# Designing a minibinder against a bacterial PIN domain

The target was a bacterial PIN domain-containing protein, from a family best known for its ribonucleases. The site was a mostly helical surface, with a hydrophobic patch bordered by charged and polar side chains.

Target sequence: MSKVFLDTNTILYAMDLGNPGKRSRSRALLQEAAQKRKGVISTQVMQDLFVAATRKLGADPLHVKEIIHGLTHFEVVTIGPALIDEAIDCSILKRIPFWDALVVVAAESARCSEIWSEDLGAGQIIRGVKIVNPFS

The starting binder, 81 residues long: SPEFQRRILREADDLMRERGFSAEERARILESLRVIAPQHFPGDSTRITEEFLDDIEFMFGLSPPGRRFAEAFARILRRQM

Structure prediction before any mutation:
Amino acid sequence: MSKVFLDTNTILYAMDLGNPGKRSRSRALLQEAAQKRKGVISTQVMQDLFVAATRKLGADPLHVKEIIHGLTHFEVVTIGPALIDEAIDCSILKRIPFWDALVVVAAESARCSEIWSEDLGAGQIIRGVKIVNPFS
Amino acid sequence: SPEFQRRILREADDLMRERGFSAEERARILESLRVIAPQHFPGDSTRITEEFLDDIEFMFGLSPPGRRFAEAFARILRRQM
Repeated sequence: MSKVFLDTNTILYAMDLGNPGKRSRSRALLQEAAQKRKGVISTQVMQDLFVAATRKLGADPLHVKEIIHGLTHFEVVTIGPALIDEAIDCSILKRIPFWDALVVVAAESARCSEIWSEDLGAGQIIRGVKIVNPFS
Repeated sequence: SPEFQRRILREADDLMRERGFSAEERARILESLRVIAPQHFPGDSTRITEEFLDDIEFMFGLSPPGRRFAEAFARILRRQM
């Protein structure tokens, strides 16, 4: 089964009471990724998710912490200095924002075939990883 | 209702013991339930809602032991609705 990298906003929708359609879709996507053992996240996704959920959605911090704990059953790419260096190179060479480049290199390092993201230019292939918008 | 929240935790623990969950599995699931139950049973509330069941299935459905728990526990809770 080819692996998929789950971008922060793809997961954030699972907690978004203001968008029931995308909330339901996100929860279904995460359940599928877990059941098929193909989901990948990074330590950056964990950090971004906590901040976005508590600040943008007003979610209870302890509730978000428990959701993040559940997400660690996915494969987790640790963002270390080597990946940061690769993301800098990718950002310069591909002319994309650093944070987007970090998602791409993390996904590549885990050998993901796809990144599921609403915001990251669907249809593109960057460093061999296809960007897919699972909400379209 | 704190009293109802404690009842929910006891029922979950009883179910897990009956179904042979390990002490480690039970402790983790109960810790998560302690976090989410207050949001669903505030004040005097003792009403089990579809939102609570949805959260149970989402939060616990990311792992095999959590999924086994969620499927069994949601069935029990639906009979109380």

All structures and binding effects here were computed, so however plausible, they remain unmeasured predictions. Each step edited the baseline, meaning the best design up to that point.

## The binder's loop and helix 2

Step 1 changed L to V at position 62 and R to L at position 67. The loop leucine had packed on target L30, G70 and L71, and the helix 4 arginine on target Q35. Predicted affinity turned out lower. The valine shifted to target A34, H73 and F74, the new leucine found no steady partner, and binder M59 lost target H63 and I67. A shorter, branched side chain may have fitted the loop's patch poorly, though either edit could have been responsible.

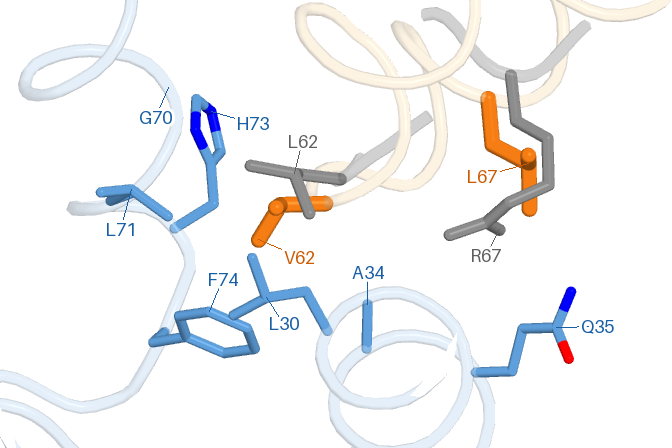
L to V at 62 and R to L at 67 near target L30, Q35, L71 and F74, with old side chains gray, new ones orange and target residues blue. Dashes in these pictures mark polar contacts in a single prediction; the discussion ignores those that don't recur across predictions.

Step 2 changed E to Q at position 31, where the helix 2 glutamate had sat close to target E66. The result was a tighter predicted binder, which became the baseline. The glutamine only grazed E66, so the benefit probably came from removing repulsion between negative charges while keeping the side chain's size.

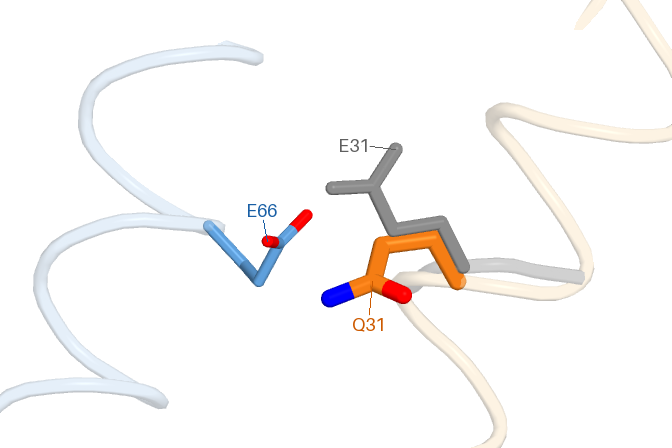
E to Q at 31 beside target E66.

Step 3 changed V to R at position 35 and E to I at position 51. The helix 2 valine had packed on target L62, H63 and E66, and the helix 3 glutamate had formed a salt bridge with target R23. The complex was predicted to form far less readily. The arginine paired with E66, while the isoleucine held no steady contact. An exposed new salt bridge apparently could not repay the loss of both the packing and the original ion pair.

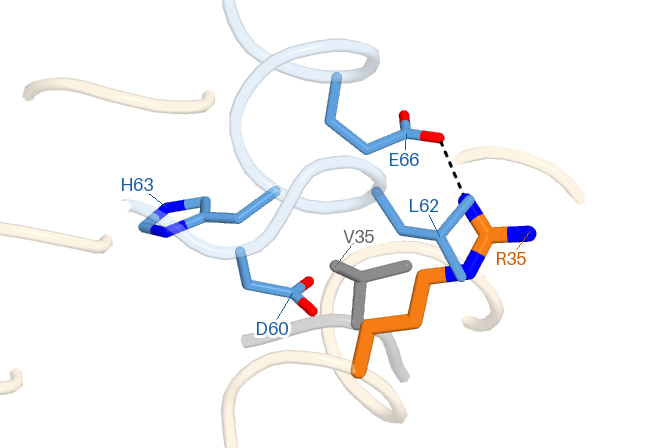
V to R at 35 with target D60, L62, H63 and E66.

## Across helices 2 and 3

Step 4 changed I to E at position 36, E to T at position 57 and F to S at position 58. The isoleucine had rested on target H63, the glutamate had brushed target Q31, and the helix 3 phenylalanine had packed against target A14, R27, L30 and I67. For predicted binding, the combination was severely detrimental. No reliable binding pose emerged. Replacing a large ring with a small polar group plausibly emptied that pocket, although the other edits may have contributed.

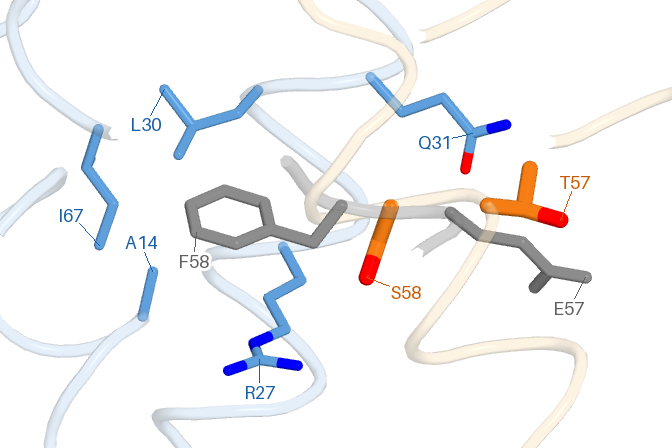
F to S at 58 and E to T at 57 with target A14, R27, L30, Q31 and I67.

Step 5 changed R to K at position 28 and I to A at position 36, both in helix 2. In this baseline, the arginine had a salt bridge with target E66 and both packed on and hydrogen-bonded to target H69. The isoleucine lay on target H63. Owing to these edits, the modelled complex weakened. The alanine still reached H63, but the lysine made no lasting contact, and binder L62 slid from target G70 toward A34 and F74. Positive charge alone seemed a poor substitute for arginine's flat, hydrogen-bonding tip.

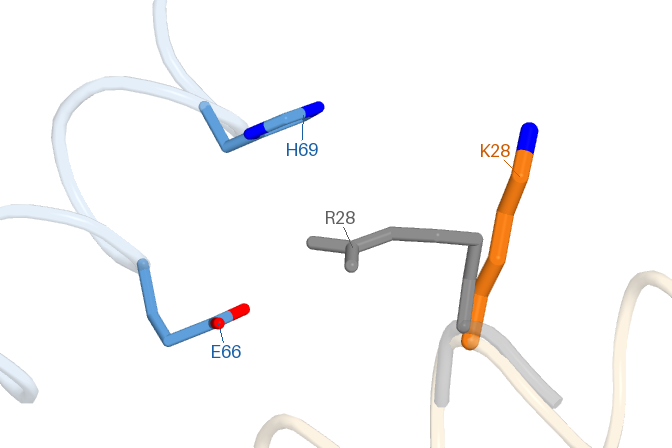
R to K at 28 with target E66 and H69.

Step 6 changed V to T at position 35 and D to K at position 55. The valine had lain against target L62, H63 and E66, and the helix 3 aspartate had bridged target R23 and R27. Predicted affinity came out much lower, and the binder could not be placed with confidence. Putting a positive charge beside those arginines was the likelier problem, though threonine also brought a hydroxyl into a packing position.

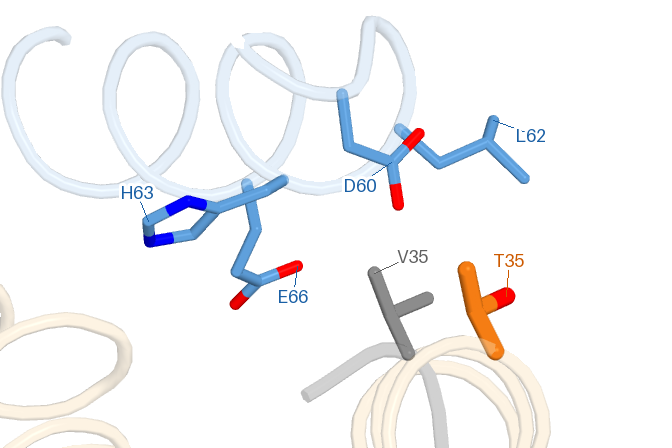
V to T at 35 with target D60, L62, H63 and E66.

Step 7 changed V to S at position 35, the same packing valine, and M to Q at position 59, where the helix 3 methionine had touched target H63 and E66. This gave a looser predicted binder than the baseline. The serine only skimmed target D60 and H63. The glutamine kept methionine's contacts and hydrogen-bonded to H63, and binder P64 met target H73, but binder S32 and Q39 lost their hydrogen bonds to target E66 and H63, respectively. The new polar contact probably could not offset those losses and the thinner packing.

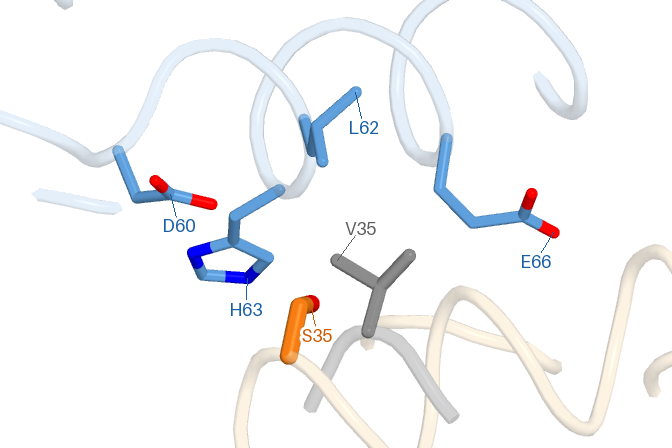
V to S at 35 with target D60, L62, H63 and E66.

## Helix 3 and the adjoining loop

Step 8 changed F to D at position 58 and L to N at position 62. The old side chains had covered neighboring surfaces, target A14, R27, L30 and I67 for the ring and L30, G70 and L71 for the leucine. The complex was expected to form much less readily, and no convincing pose remained. Burying these small polar residues would probably have cost them their water with little packing in return.

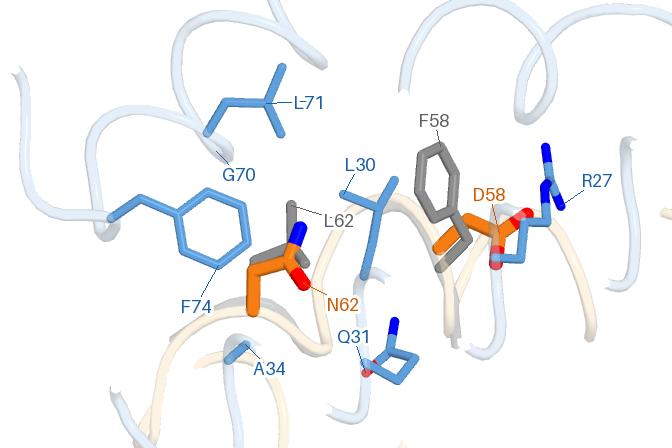
F to D at 58 and L to N at 62, laid onto the earlier design's pose, with target R27, L30, G70 and L71.

Step 9 changed E to I at position 51, the partner of target R23, and L to Y at position 62, which had packed on target L30, G70 and L71. As far as predicted binding went, the pair was detrimental. The isoleucine again had no steady partner. The tyrosine spread over target G70, L71, H73 and F74, and binder F58 additionally reached target M15. Since the ring found ample packing, the lost salt bridge was a reasonable suspect, though tyrosine's hydroxyl could not be ruled out.

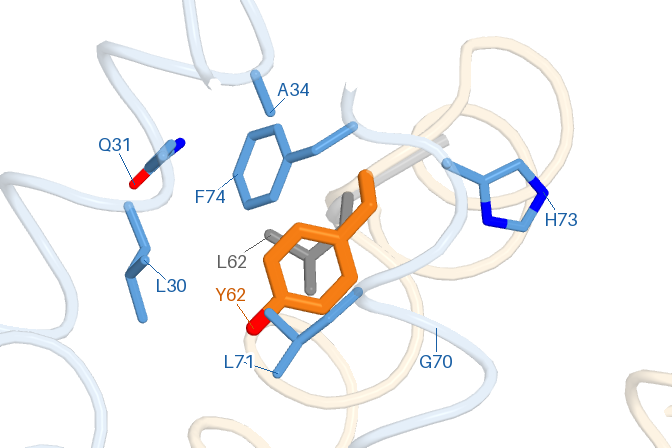
L to Y at 62 with target L30, G70, L71, H73 and F74.

Step 10 changed E to R at position 51, F to I at position 58 and R to Q at position 67. These positions had engaged target R23, the pocket around target L30, and target Q35, respectively. The predicted complex weakened sharply, leaving no trustworthy pose. Arginine facing R23 would be expected to repel it, and isoleucine, though hydrophobic, lacks the ring's reach. Their effects could not be separated.

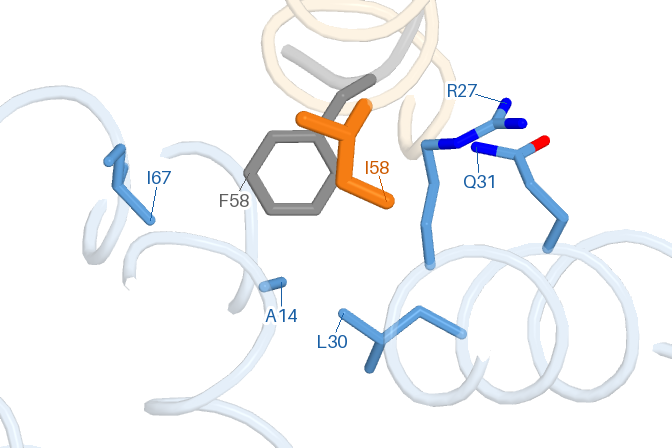
F to I at 58 with target A14, R27, L30 and I67.

Step 11 changed Q to L at position 39, L to I at position 62 and S to P at position 63. The helix 2 glutamine had hydrogen-bonded to target H63, the leucine had covered target L30, G70 and L71, and the loop serine had touched target H73. Computed affinity turned out lower. The new leucine packed on target D60 and H63, the isoleucine moved to target A34 and F74, and the proline hardly touched the target. Binder D55 traded its salt bridges with target R23 and R27 for a hydrogen bond to H63. A branched residue beside a rigid proline may have repositioned the loop and the preceding helix.

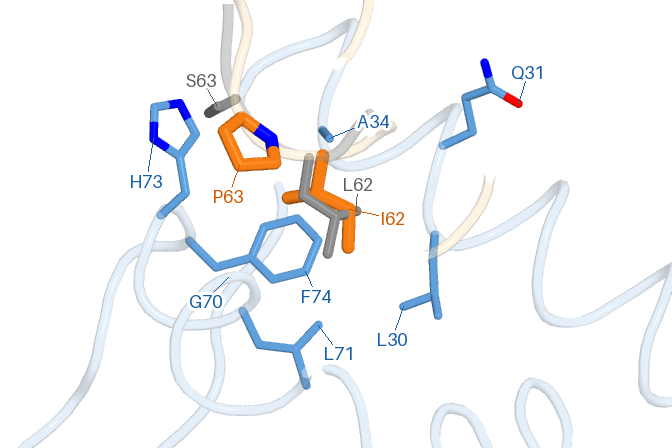
L to I at 62 and S to P at 63 with target A34, G70, H73 and F74.

Step 12 changed E to F at position 57, which had lightly touched target Q31, and F to N at position 58, in the pocket formed by target A14, R27, L30 and I67. The result was a far looser predicted binder with no dependable pose. Neighboring positions on a helix point about 100 degrees apart, so a ring at 57 probably could not stand in for one at 58.

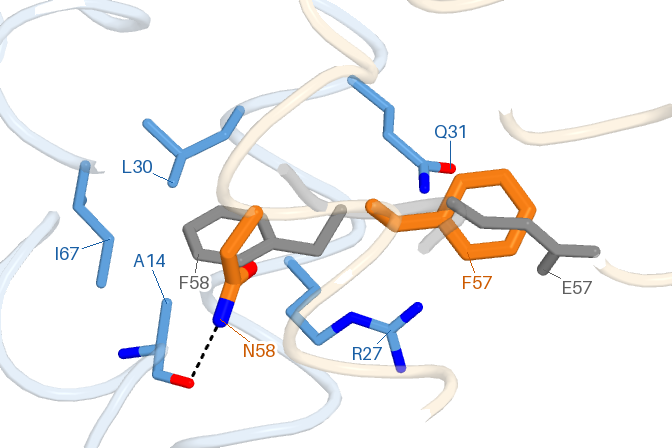
F to N at 58 and E to F at 57 with target A14, R27, L30, Q31 and I67.

Step 13 changed L to F at position 62 and P to E at position 64. The leucine had sat on target L30, G70 and L71, while the proline, at the start of helix 4, had no steady contact. The complex was predicted to form more readily, and both edits entered the baseline. The phenylalanine packed on target G70, L71, H73 and F74, and the glutamate stayed clear of the target. A flat ring plausibly suited the space over glycine and the aromatic residues beyond it. The similar fit of tyrosine in step 9 hinted that the edit at 51 had hurt there, though neither ring was tried alone.

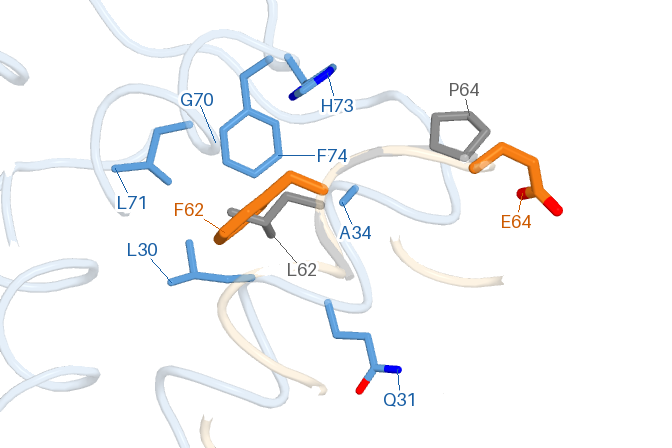
L to F at 62 and P to E at 64 with target G70, L71, H73 and F74.

Step 14 changed D to W at position 55, F to W at position 58 and F to L at position 62. The aspartate had paired with target R23 and R27, F58 had filled its pocket, and F62 had covered target G70, L71, H73 and F74. For predicted binding, this was strongly detrimental. Binder W55 packed on target H63 and I67, W58 exchanged target I67 for Q31, and the leucine reached only target L30 and A34. Binder E51 gained a salt bridge to target R27, but binder D54 lost its backbone hydrogen bond there. The extra bulk may have displaced helix 3 while the aspartate's charge pairing disappeared.

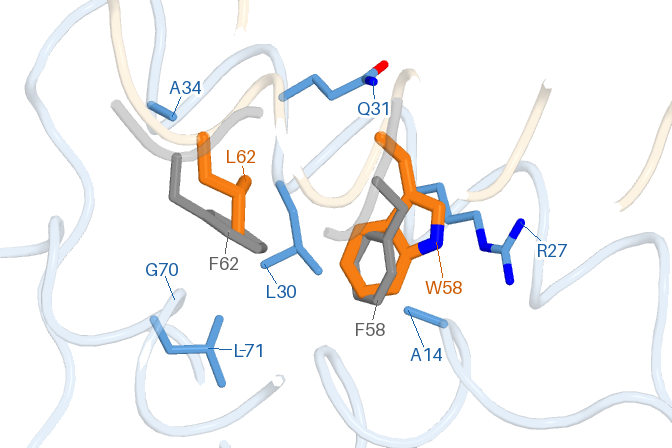
F to L at 62 and F to W at 58 with target A14, R27, L30, Q31 and A34.

## Helix 2 and the interface margins

Step 15 changed V to H at position 35 and F to L at position 62. The valine had packed on target L62, H63 and E66, and the ring on target G70, L71, H73 and F74. With these edits, the modelled complex weakened greatly. The histidine hydrogen-bonded to and packed on E66 alone, the leucine gave up H73 and F74 for target L30 and A34, and binder M59 lost target H63. As in step 3, a polar bond to E66 seemed a poor exchange for valine's fit, with the missing ring probably adding to the cost.

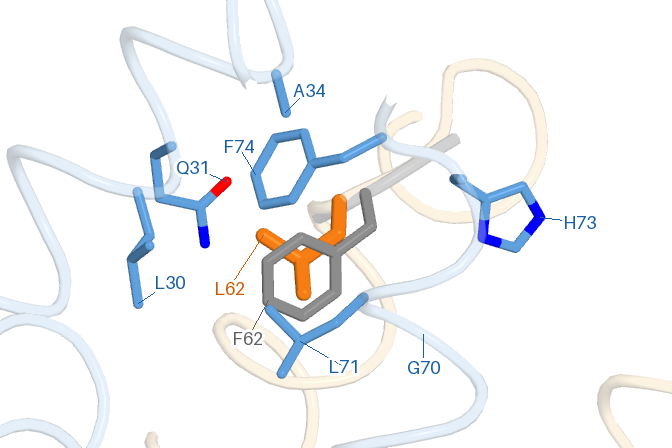
F to L at 62 with target L30, A34, G70, L71, H73 and F74.

Step 16 changed I to F at position 29, S to A at position 32 and E to K at position 57. Only the serine had a steady contact in this baseline, a hydrogen bond to target E66. Predicted affinity turned out higher, and all three edits were kept. The phenylalanine stayed off the target, the alanine grazed E66, and the lysine brushed target Q31. These contacts did not explain the gain, though alanine's preference for helices may have helped.

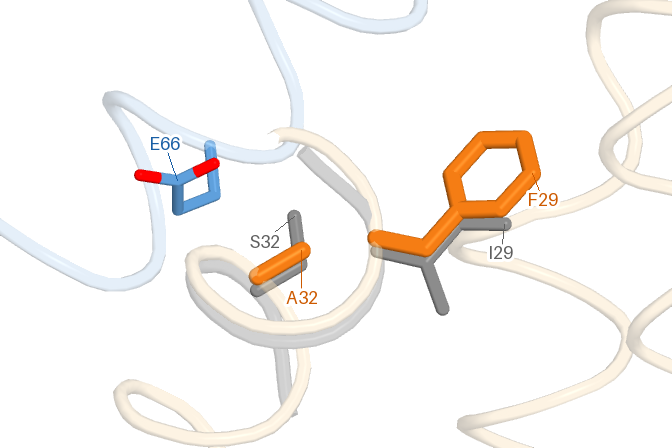
S to A at 32 and I to F at 29 with target E66.

Step 17 changed K to Y at position 57, F to V at position 58 and E to K at position 64. The lysine had just reached target Q31, the ring had packed on target A14, R27, L30 and I67, and the glutamate had no steady partner. This produced a much looser predicted binder that could not be confidently positioned. As the only edit at a substantial contact, the valine was the likeliest cause, presumably being too small for the pocket.

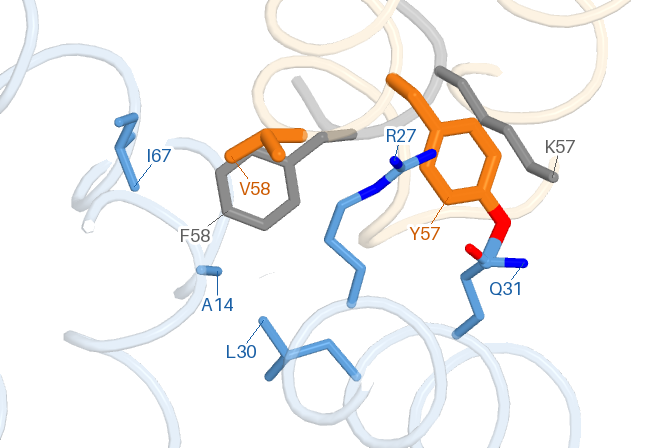
F to V at 58 and K to Y at 57 with target A14, R27, L30, Q31 and I67.

Step 18 changed E to Q at position 11, in helix 1, and P to A at position 38, in helix 2. Neither old residue had steadily touched the target. The complex was expected to form more readily, and both edits were retained. The new residues also stayed off the target, but binder Q31 gained a hydrogen bond to target E66 and binder A32 packed against it, while binder I36 left target H63. The effect was presumably indirect, perhaps because removing proline let helix 2 settle differently.

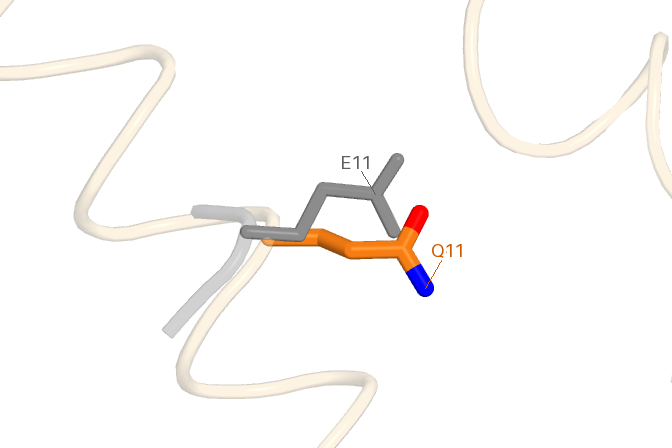
E to Q at 11, with no target residue close enough to be drawn.

## What this target wants

The best design came from step 18 and carried the edits of steps 2, 13, 16 and 18. Its predicted binding was far better than the starting binder's, with a confidently modelled interface.

Final sequence: SPEFQRRILRQADDLMRERGFSAEERARFLQALRVIAAQHFPGDSTRITEEFLDDIKFMFGFSEPGRRFAEAFARILRRQM

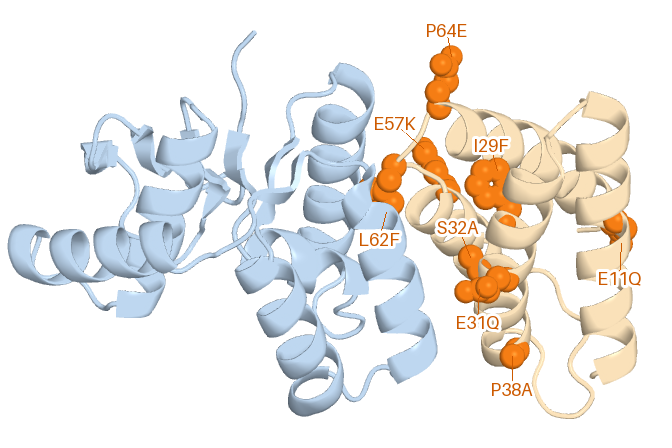
The whole final complex, with the target pale blue, the binder pale orange and side chains that differ from the start as orange spheres.

The predictions favored phenylalanine at binder position 58, against target A14, R27, L30 and I67, and another at 62, over target G70, L71, H73 and F74. Every variant replacing F58 fared much worse, although each carried other edits. Beside these rings, the models favored acidic residues at binder positions 51 and 55 facing target R23 and R27, with binder M59 packing on target E66 and I67.

Along binder helix 2, they favored arginine at 28 for target H69, neutral glutamine at 31 and small alanine at 32 beside target E66, compact valine at 35, and glutamine at 39 for target H63. Only the edit at 31 was tested alone, so the other preferences were inferred from combinations.

The predictions argued against negative charge at binder position 31, positive charge facing the target's arginines, short branched or small polar residues at 58 and 62, and trading the packing at 35 for a polar bond.